Q: How does a nanobody grip a site that mixes oily side chains, exposed strand backbone and charges of both signs? The target is coenzyme PQQ synthesis protein D (PqqD) from Pseudonocardiaceae.

Target: MILRLHPEVSTVDTEEAMVLVDQRSGRSWQLNRTGAVLLRTMLAGHSTEEVANQLSHWCAVPRDQAVADVDELINRLRVAGLLTRA

Starting nanobody: QVQLQESGGGLVQAGGSLRLTCALSERTARAYVLGWFRQPPGKEREFVASLLWSSGETHYTDSVKGRFTISRDNAENTLYLQMNSLKTEDTAVYYCAAGPPFAYGNEEDYDYWGQGTQVTVSS

This is the structural model for those sequences.
Amino acid sequence: MILRLHPEVSTVDTEEAMVLVDQRSGRSWQLNRTGAVLLRTMLAGHSTEEVANQLSHWCAVPRDQAVADVDELINRLRVAGLLTRA
Amino acid sequence: QVQLQESGGGLVQAGGSLRLTCALSERTARAYVLGWFRQPPGKEREFVASLLWSSGETHYTDSVKGRFTISRDNAENTLYLQMNSLKTEDTAVYYCAAGPPFAYGNEEDYDYWGQGTQVTVSS
Repeated sequence: MILRLHPEVSTVDTEEAMVLVDQRSGRSWQLNRTGAVLLRTMLAGHSTEEVANQLSHWCAVPRDQAVADVDELINRLRVAGLLTRA
Repeated sequence: QVQLQESGGGLVQAGGSLRLTCALSERTARAYVLGWFRQPPGKEREFVASLLWSSGETHYTDSVKGRFTISRDNAENTLYLQMNSLKTEDTAVYYCAAGPPFAYGNEEDYDYWGQGTQVTVSS
């Protein structure tokens, strides 16, 4: 699975968060540092399984919960219109 | 399922301090971002602070930076909000909330909510 941001979405990293700006609407969306790392890893072409394993390590959470969290992040980005079609 | 229960609200004079407590029902709370939100009288609920339980990563809304501190007690499975230098504009119902590890300042990110505790700051 290859995850891509919509071409009109830009990203800005701050010390506390990653901000995604949708140039079409002017709306912004914020992810904390953990969400930013997850998104960057997926955008770099890693599988959702690899990303979930990474999250499971960092947050000391069960793998099933980490898989659900990664899926939820993708779903929220998709519903917000920030992703292209796969 | 995570259940959240706030306590520690009350009436306090401006300049005073209060500590809010949020008890969490499940050990899996460590998989969550925990947040404090507040709803001032006649206004929409707004973000106050958040903490990623596993790492201790914290975030604060600008109006409370330097005055409020979010913290946790892993052994007691408890989240705290220490509120110092209180102002009348801090008067609100305060809510504890939990969401996925990427949650931040949007209440839509949070799946689980407590019932709220009233904080009233008098002049």

A: It has to cover the nonpolar surface while giving buried polar groups new partners. Every structure and binding outcome here is a prediction, with nothing measured. Numbering is sequential along each chain, without an antibody scheme. Each trial mutates the template, meaning the best nanobody so far.

Q: What comes of the first trial, p.Leu52Tyr in CDR2 with p.Asp111Phe in CDR3?

A: The pair is predicted to be harmless, without gain, so the template stays. Leu52 only grazes the target, whereas tyrosine hydrogen-bonds to target Asn32. Phe111 gives up a salt bridge with target Arg76 and rests against Glu72 instead. Gains and losses may cancel.

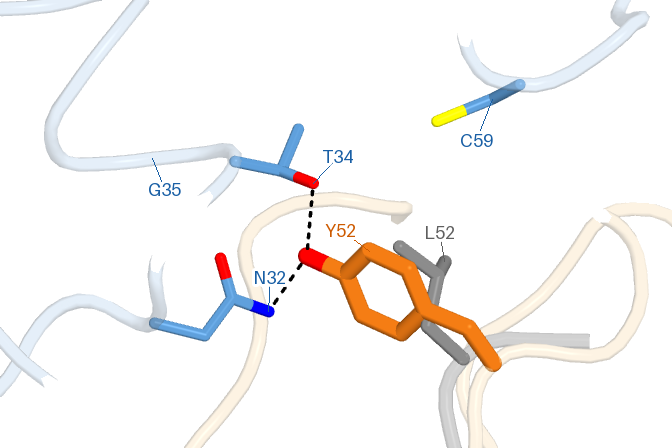
p.Leu52Tyr near target Asn32 and Thr34, with the old side chain gray, the new one orange and target residues blue. The close-ups each come from a single predicted structure, whose polar contacts are dashed; the text goes by what most predictions agree on, which may be fewer bonds.

Q: And p.Phe102Leu with p.Asp109Arg, both in CDR3?

A: They are predicted to weaken binding, and yield no reliable pose. In the template, Phe102 lies against target Glu72, Leu73 and Arg76, while Asp109 forms a salt bridge with that arginine. Losing the ring or setting two positive charges together could be responsible.

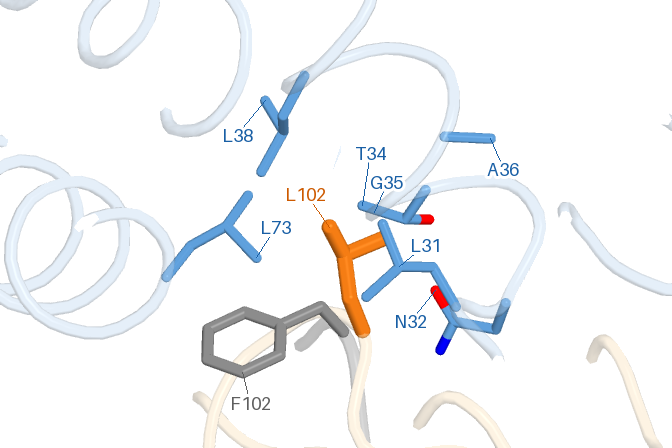
p.Phe102Leu overlaid on the template's pose, near target Leu31, Leu38 and Leu73.

Q: What if p.Phe102Leu comes with p.Tyr104Phe instead?

A: This also underperforms in silico, with uncertain placement. Tyr104, in CDR3, normally covers target Ala17, Gln30 and Asn32, and phenylalanine removes only its hydroxyl. Suspicion falls on the shared Leu102, though it is never tested alone.

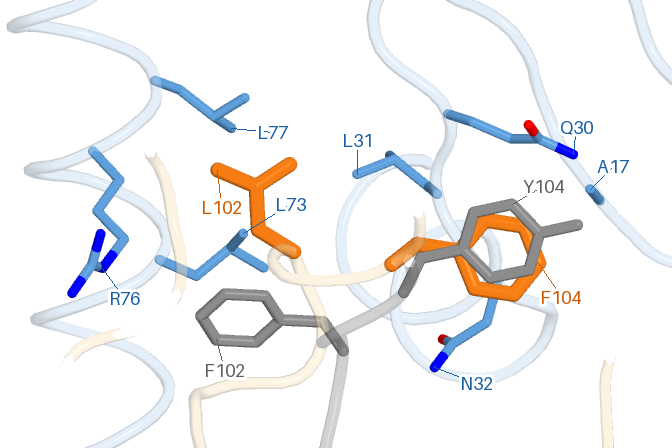
p.Phe102Leu and p.Tyr104Phe with target Gln30, Asn32 and Leu73.

Q: How do p.Ser54Tyr and p.Glu57His fare in CDR2?

A: They are predicted to impair binding, and the model cannot settle on a pose. The template's small Ser54 sits against target Cys59, and Glu57 hydrogen-bonds to the backbone of target Arg33. Tyrosine may crowd the first spot, or histidine may replace the acid poorly.

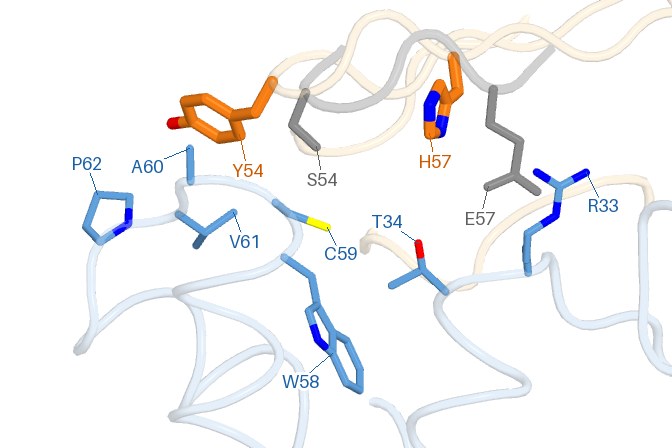
p.Ser54Tyr and p.Glu57His near target Arg33, Thr34 and Cys59.

Q: What about p.Leu52Phe with p.Phe102Tyr?

A: In silico they perform about level with the template, which is kept. Phe52 rests on target Thr34 and Cys59, which leucine hardly reaches. Tyr102 retains contact with target Leu73 and Arg76, and hydrogen-bonds to Arg76 and the Asn32 backbone. An aromatic ring at 102 seems able to carry a hydroxyl.

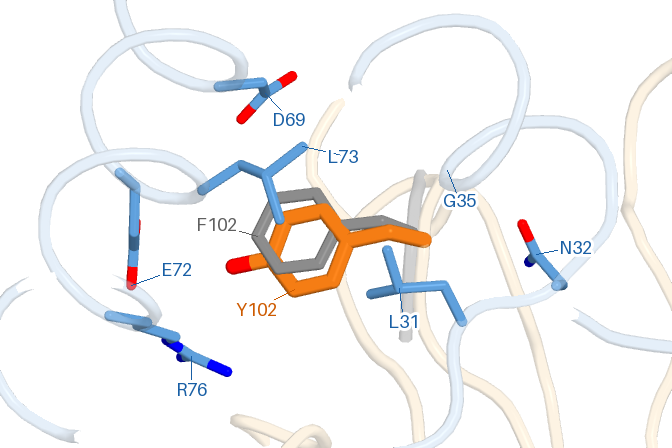
p.Phe102Tyr among target Asn32, Leu73 and Arg76.

Q: Next is p.Phe102Arg with p.Asp109Arg. What happens?

A: The combination is predicted to be harmful, leaving no trustworthy pose. It removes both the ring and an acid that engage target Arg76. Two added positive charges near that arginine would plausibly be repelled.

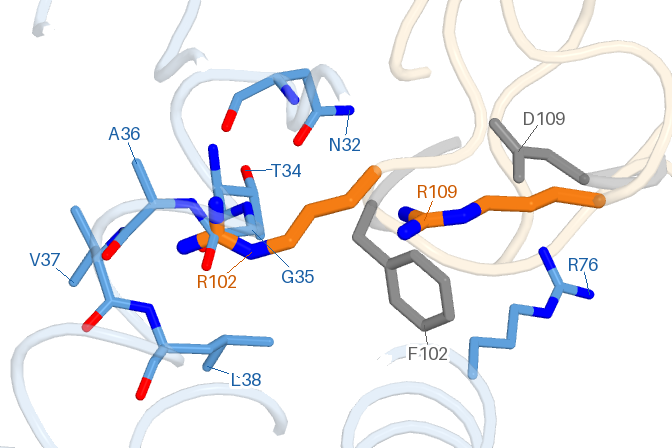
p.Phe102Arg and p.Asp109Arg overlaid on the template's pose, near target Asn32, Leu38 and Arg76.

Q: What does p.Ala31Ser do by itself in CDR1?

A: It is predicted to strengthen binding greatly, and becomes the template. Alanine has no stable contact, while serine touches target Cys59. The binder's Arg30 also meets target Gln65, and its Leu52 and Glu57 settle against target Thr34 and Asn32, although Pro101 leaves target Leu55. The gain belongs to this one hydroxyl, perhaps because it helps reseat the loops.

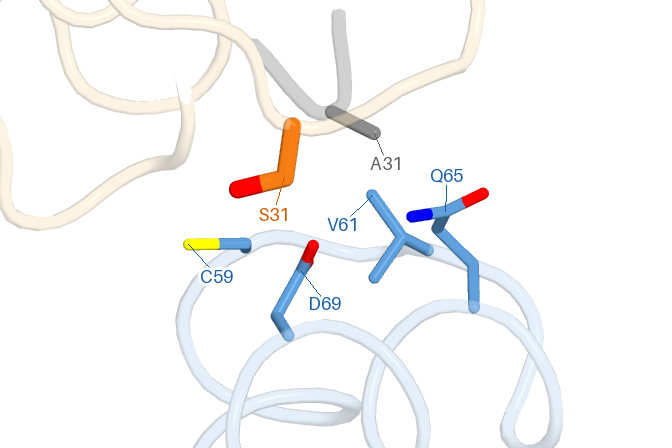
p.Ala31Ser beside target Cys59, Gln65 and Asp69.

Q: On that template, how do p.Phe102Ser and p.Asn106Tyr in CDR3 do?

A: They underperform badly in silico, with no dependable pose. Phe102 by now contacts target Leu31 as well as Glu72, Leu73 and Arg76, a surface too broad for serine to cover. Asn106 only skims target Trp29 and Gln30, so the lost ring is the likelier cause, though the added tyrosine may contribute.

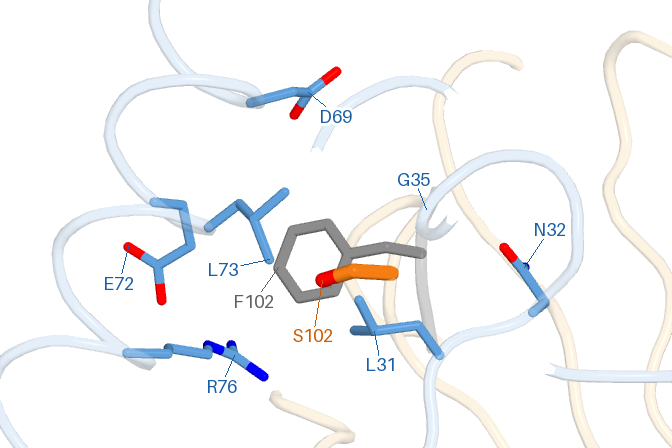
p.Phe102Ser overlaid on the template's pose, near target Leu31, Leu73 and Arg76.

Q: And p.Ala29Thr in CDR1 with p.Ala103Leu in CDR3?

A: These are predicted to improve binding, and both are carried forward. Thr29, like alanine, only brushes the target around Val61. Ala103 offers a backbone hydrogen bond to target Asn32, whereas leucine lays its side chain on target Leu31. The binder's Tyr104 also gains a backbone bond with target Gln30, while some CDR2 contacts go. Added nonpolar burial is a plausible reason, but neither mutation is isolated.

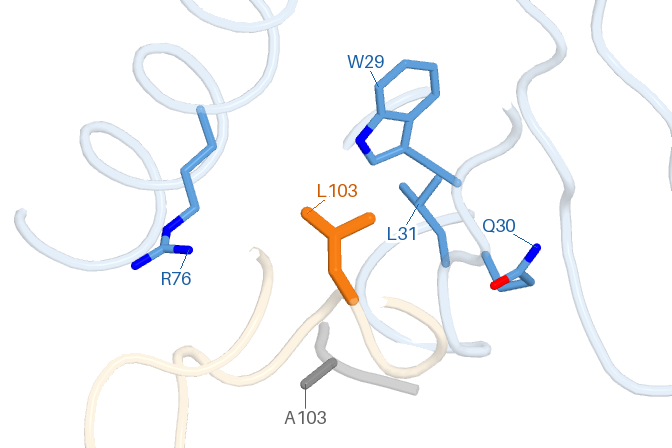
p.Ala103Leu next to target Trp29, Leu31 and Arg76.

Q: What follows from p.Thr29Met with p.Glu57Gly?

A: Binding is predicted to weaken. Methionine loses threonine's faint touch on target Val61 and Pro62, and glycine gives up Glu57's packing and hydrogen bond with target Arg33. The binder's Arg30 also loses its salt bridge to target Asp69. Both mutations tried at 57 accompany a decline, suggesting that the glutamate matters.

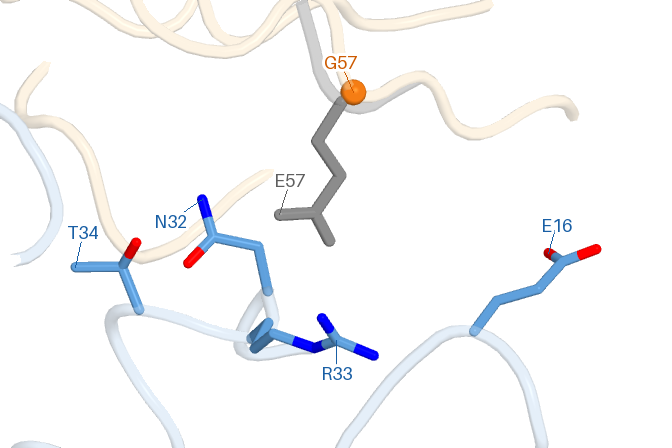
p.Glu57Gly opposite target Asn32, Arg33 and Thr34.

Q: How about p.Leu52Gly in CDR2 with p.Tyr110Glu in CDR3?

A: This variant outperforms the template in silico and replaces it. The old residues make only glancing contacts, Leu52 with target Asn32 and Thr34 and Tyr110 with target Arg76, and the new ones make no steady contact. Elsewhere, the binder's Ser31 gains hydrogen bonds to target Gln65 and Asp69 as its Arg30 lets go of them. The benefit looks indirect and cannot be assigned to either mutation.

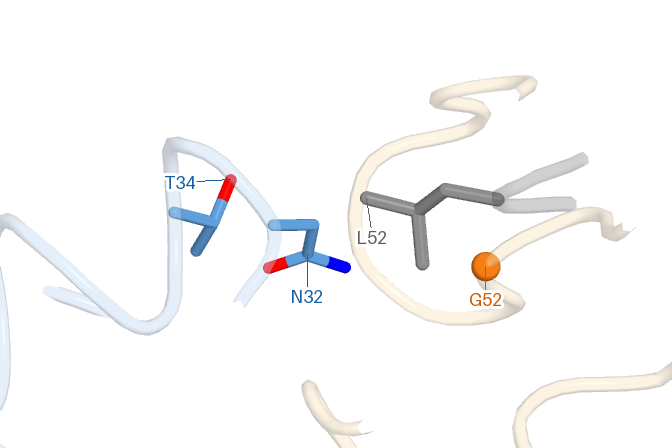
p.Leu52Gly near target Asn32 and Thr34.

Q: What is the result of p.Pro101Leu with p.Tyr104Leu in CDR3?

A: They are predicted to impair binding severely, and no convincing pose emerges. The template's Pro101 sits against target Asp69 and Glu72. Its Tyr104 spreads over target Ala17, Gln30, Leu31 and Asn32, pairing backbones with Gln30. Leucines supply neither proline's rigidity nor tyrosine's flat face, and either loss could unseat the loop.

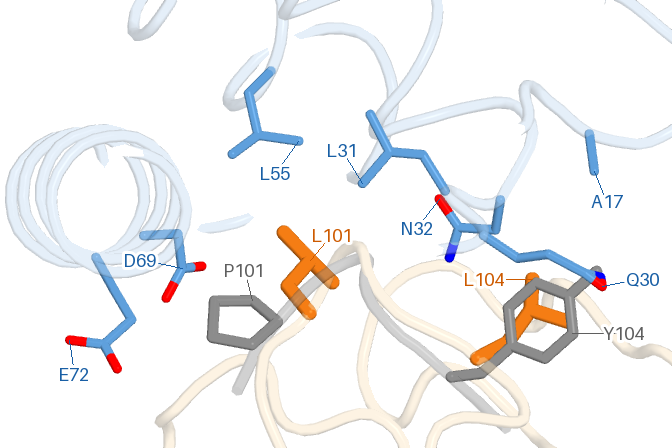
p.Tyr104Leu and p.Pro101Leu with target Gln30, Asn32, Asp69 and Glu72.

Q: And the reversion p.Ser31Ala together with p.Asp111His?

A: A large weakening of binding is predicted. Serine's hydrogen bonds to target Gln65 and Asp69 give way to packing and a backbone bond with Asp69 only. His111 hydrogen-bonds to target Arg76 in place of the salt bridge, and the binder's Asn106 and Asp109 lose hydrogen bonds too. Since an earlier variant tolerates losing Asp111, the missing hydroxyl is the stronger suspect.

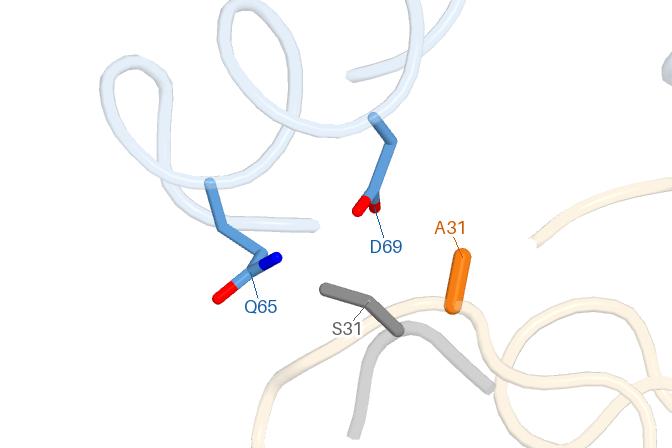
p.Ser31Ala facing target Gln65 and Asp69.

Q: What if p.Ser31Ala is paired with p.Leu103Gly?

A: That is predicted to be very harmful, and the pose is unresolved. Besides the serine hydroxyl, it strips away a leucine that now nestles among target Trp29, Leu31, Leu73 and Arg76. Glycine would probably leave that patch uncovered and loosen CDR3.

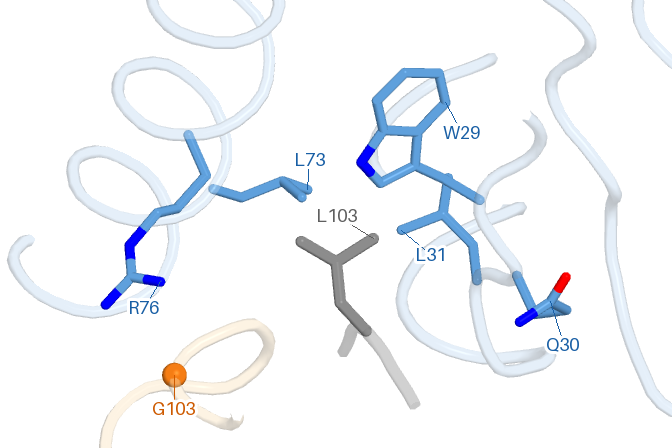
p.Leu103Gly overlaid on the template's pose, near target Trp29, Leu31 and Leu73.

Q: Does p.Ser55Thr in CDR2 change anything?

A: It is predicted to be harmless but no help, and is not adopted. Threonine's extra methyl turns light contact with target Thr34 and Cys59 into packing, apparently too little to matter.

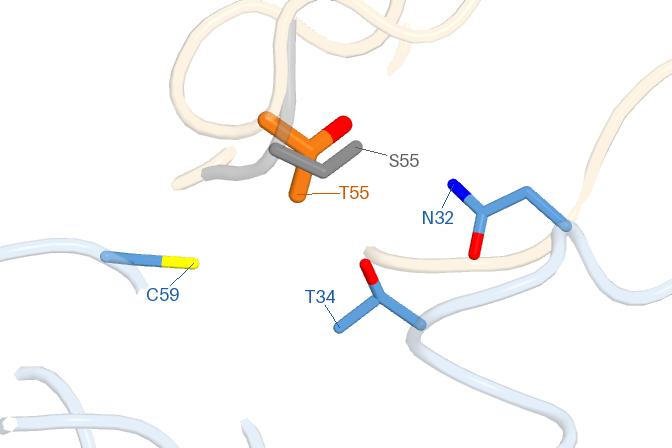
p.Ser55Thr beside target Asn32, Thr34 and Cys59.

Q: Where do p.Pro100Gly and p.Phe102Val in CDR3 lead?

A: The variant underperforms by a wide margin in silico and cannot be placed with confidence. In the template, Pro100 leans on target Arg76, and Phe102 fills a pocket lined by target Thr34, Gly35, Leu38, Leu55, Asp69 and Leu73. Valine is probably too short for that pocket, and glycine may make the loop floppier.

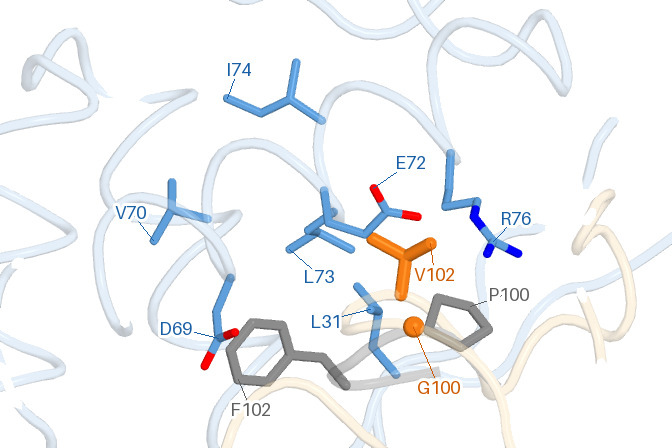
p.Phe102Val and p.Pro100Gly overlaid on the template's pose, near target Leu31, Leu73 and Arg76.

Q: And p.Arg30Ser in CDR1?

A: Predicted binding is essentially unchanged, so the template stands. Arginine rests on target Pro62, while serine merely brushes target Gln65. The long side chain seems dispensable at this stage.

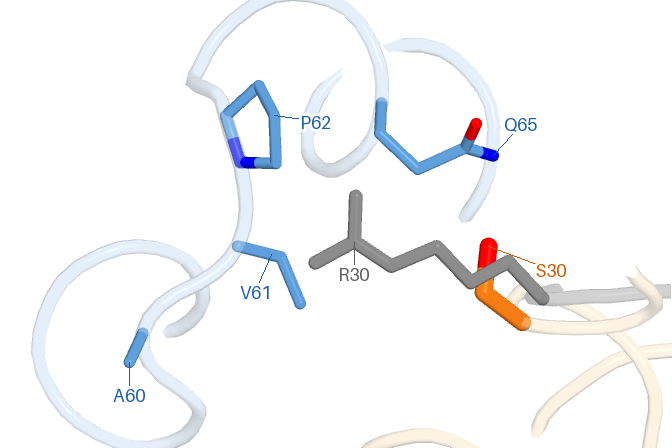
p.Arg30Ser near target Pro62 and Gln65.

Q: Which design is best overall?

A: The one carrying p.Ala29Thr, p.Ala31Ser, p.Leu52Gly, p.Ala103Leu and p.Tyr110Glu. It far outperforms the start in silico, with a confidently modelled interface.

Final nanobody: QVQLQESGGGLVQAGGSLRLTCALSERTTRSYVLGWFRQPPGKEREFVASLGWSSGETHYTDSVKGRFTISRDNAENTLYLQMNSLKTEDTAVYYCAAGPPFLYGNEEDEDYWGQGTQVTVSS

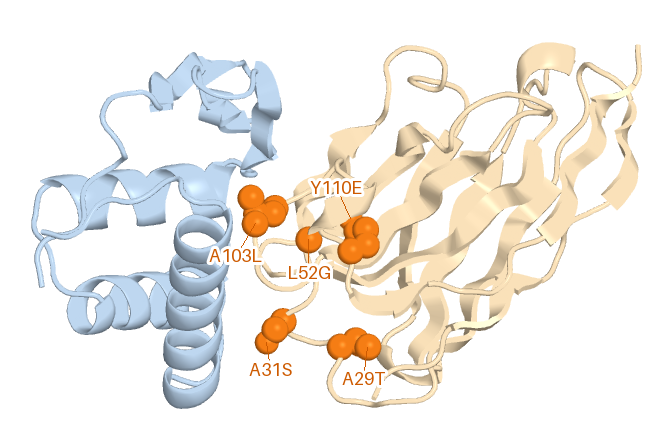
The final complex, with the target pale blue, the binder pale orange and side chains that differ from the start as orange spheres.

Q: So what does this target want from a binder?

A: The predictions favor a CDR3 with an aromatic ring at 102 in the pocket by target Leu38, Leu55 and Leu73, a leucine at 103 against target Trp29 and Leu31, and a tyrosine at 104 along the target strand at Gln30. Prolines at 100 and 101 may hold that shape.

Around this core, they favor polar partners. The best supported is the binder's Ser31, whose hydroxyl reaches target Gln65 and Asp69. Its Glu57 bonds to target Arg33 and Thr34, its Asp109 and Asp111 flank target Arg76, and its framework Lys65 pairs with target Glu16. Binder positions 30, 52 and 55 look more permissive.

The changes to avoid appear to be a nonaromatic residue at 102, positive charge near target Arg76, and loss of the binder's Ser31 hydroxyl, Glu57 acid or Leu103 bulk. Most of these warnings come from paired mutations, so individual blame remains an inference.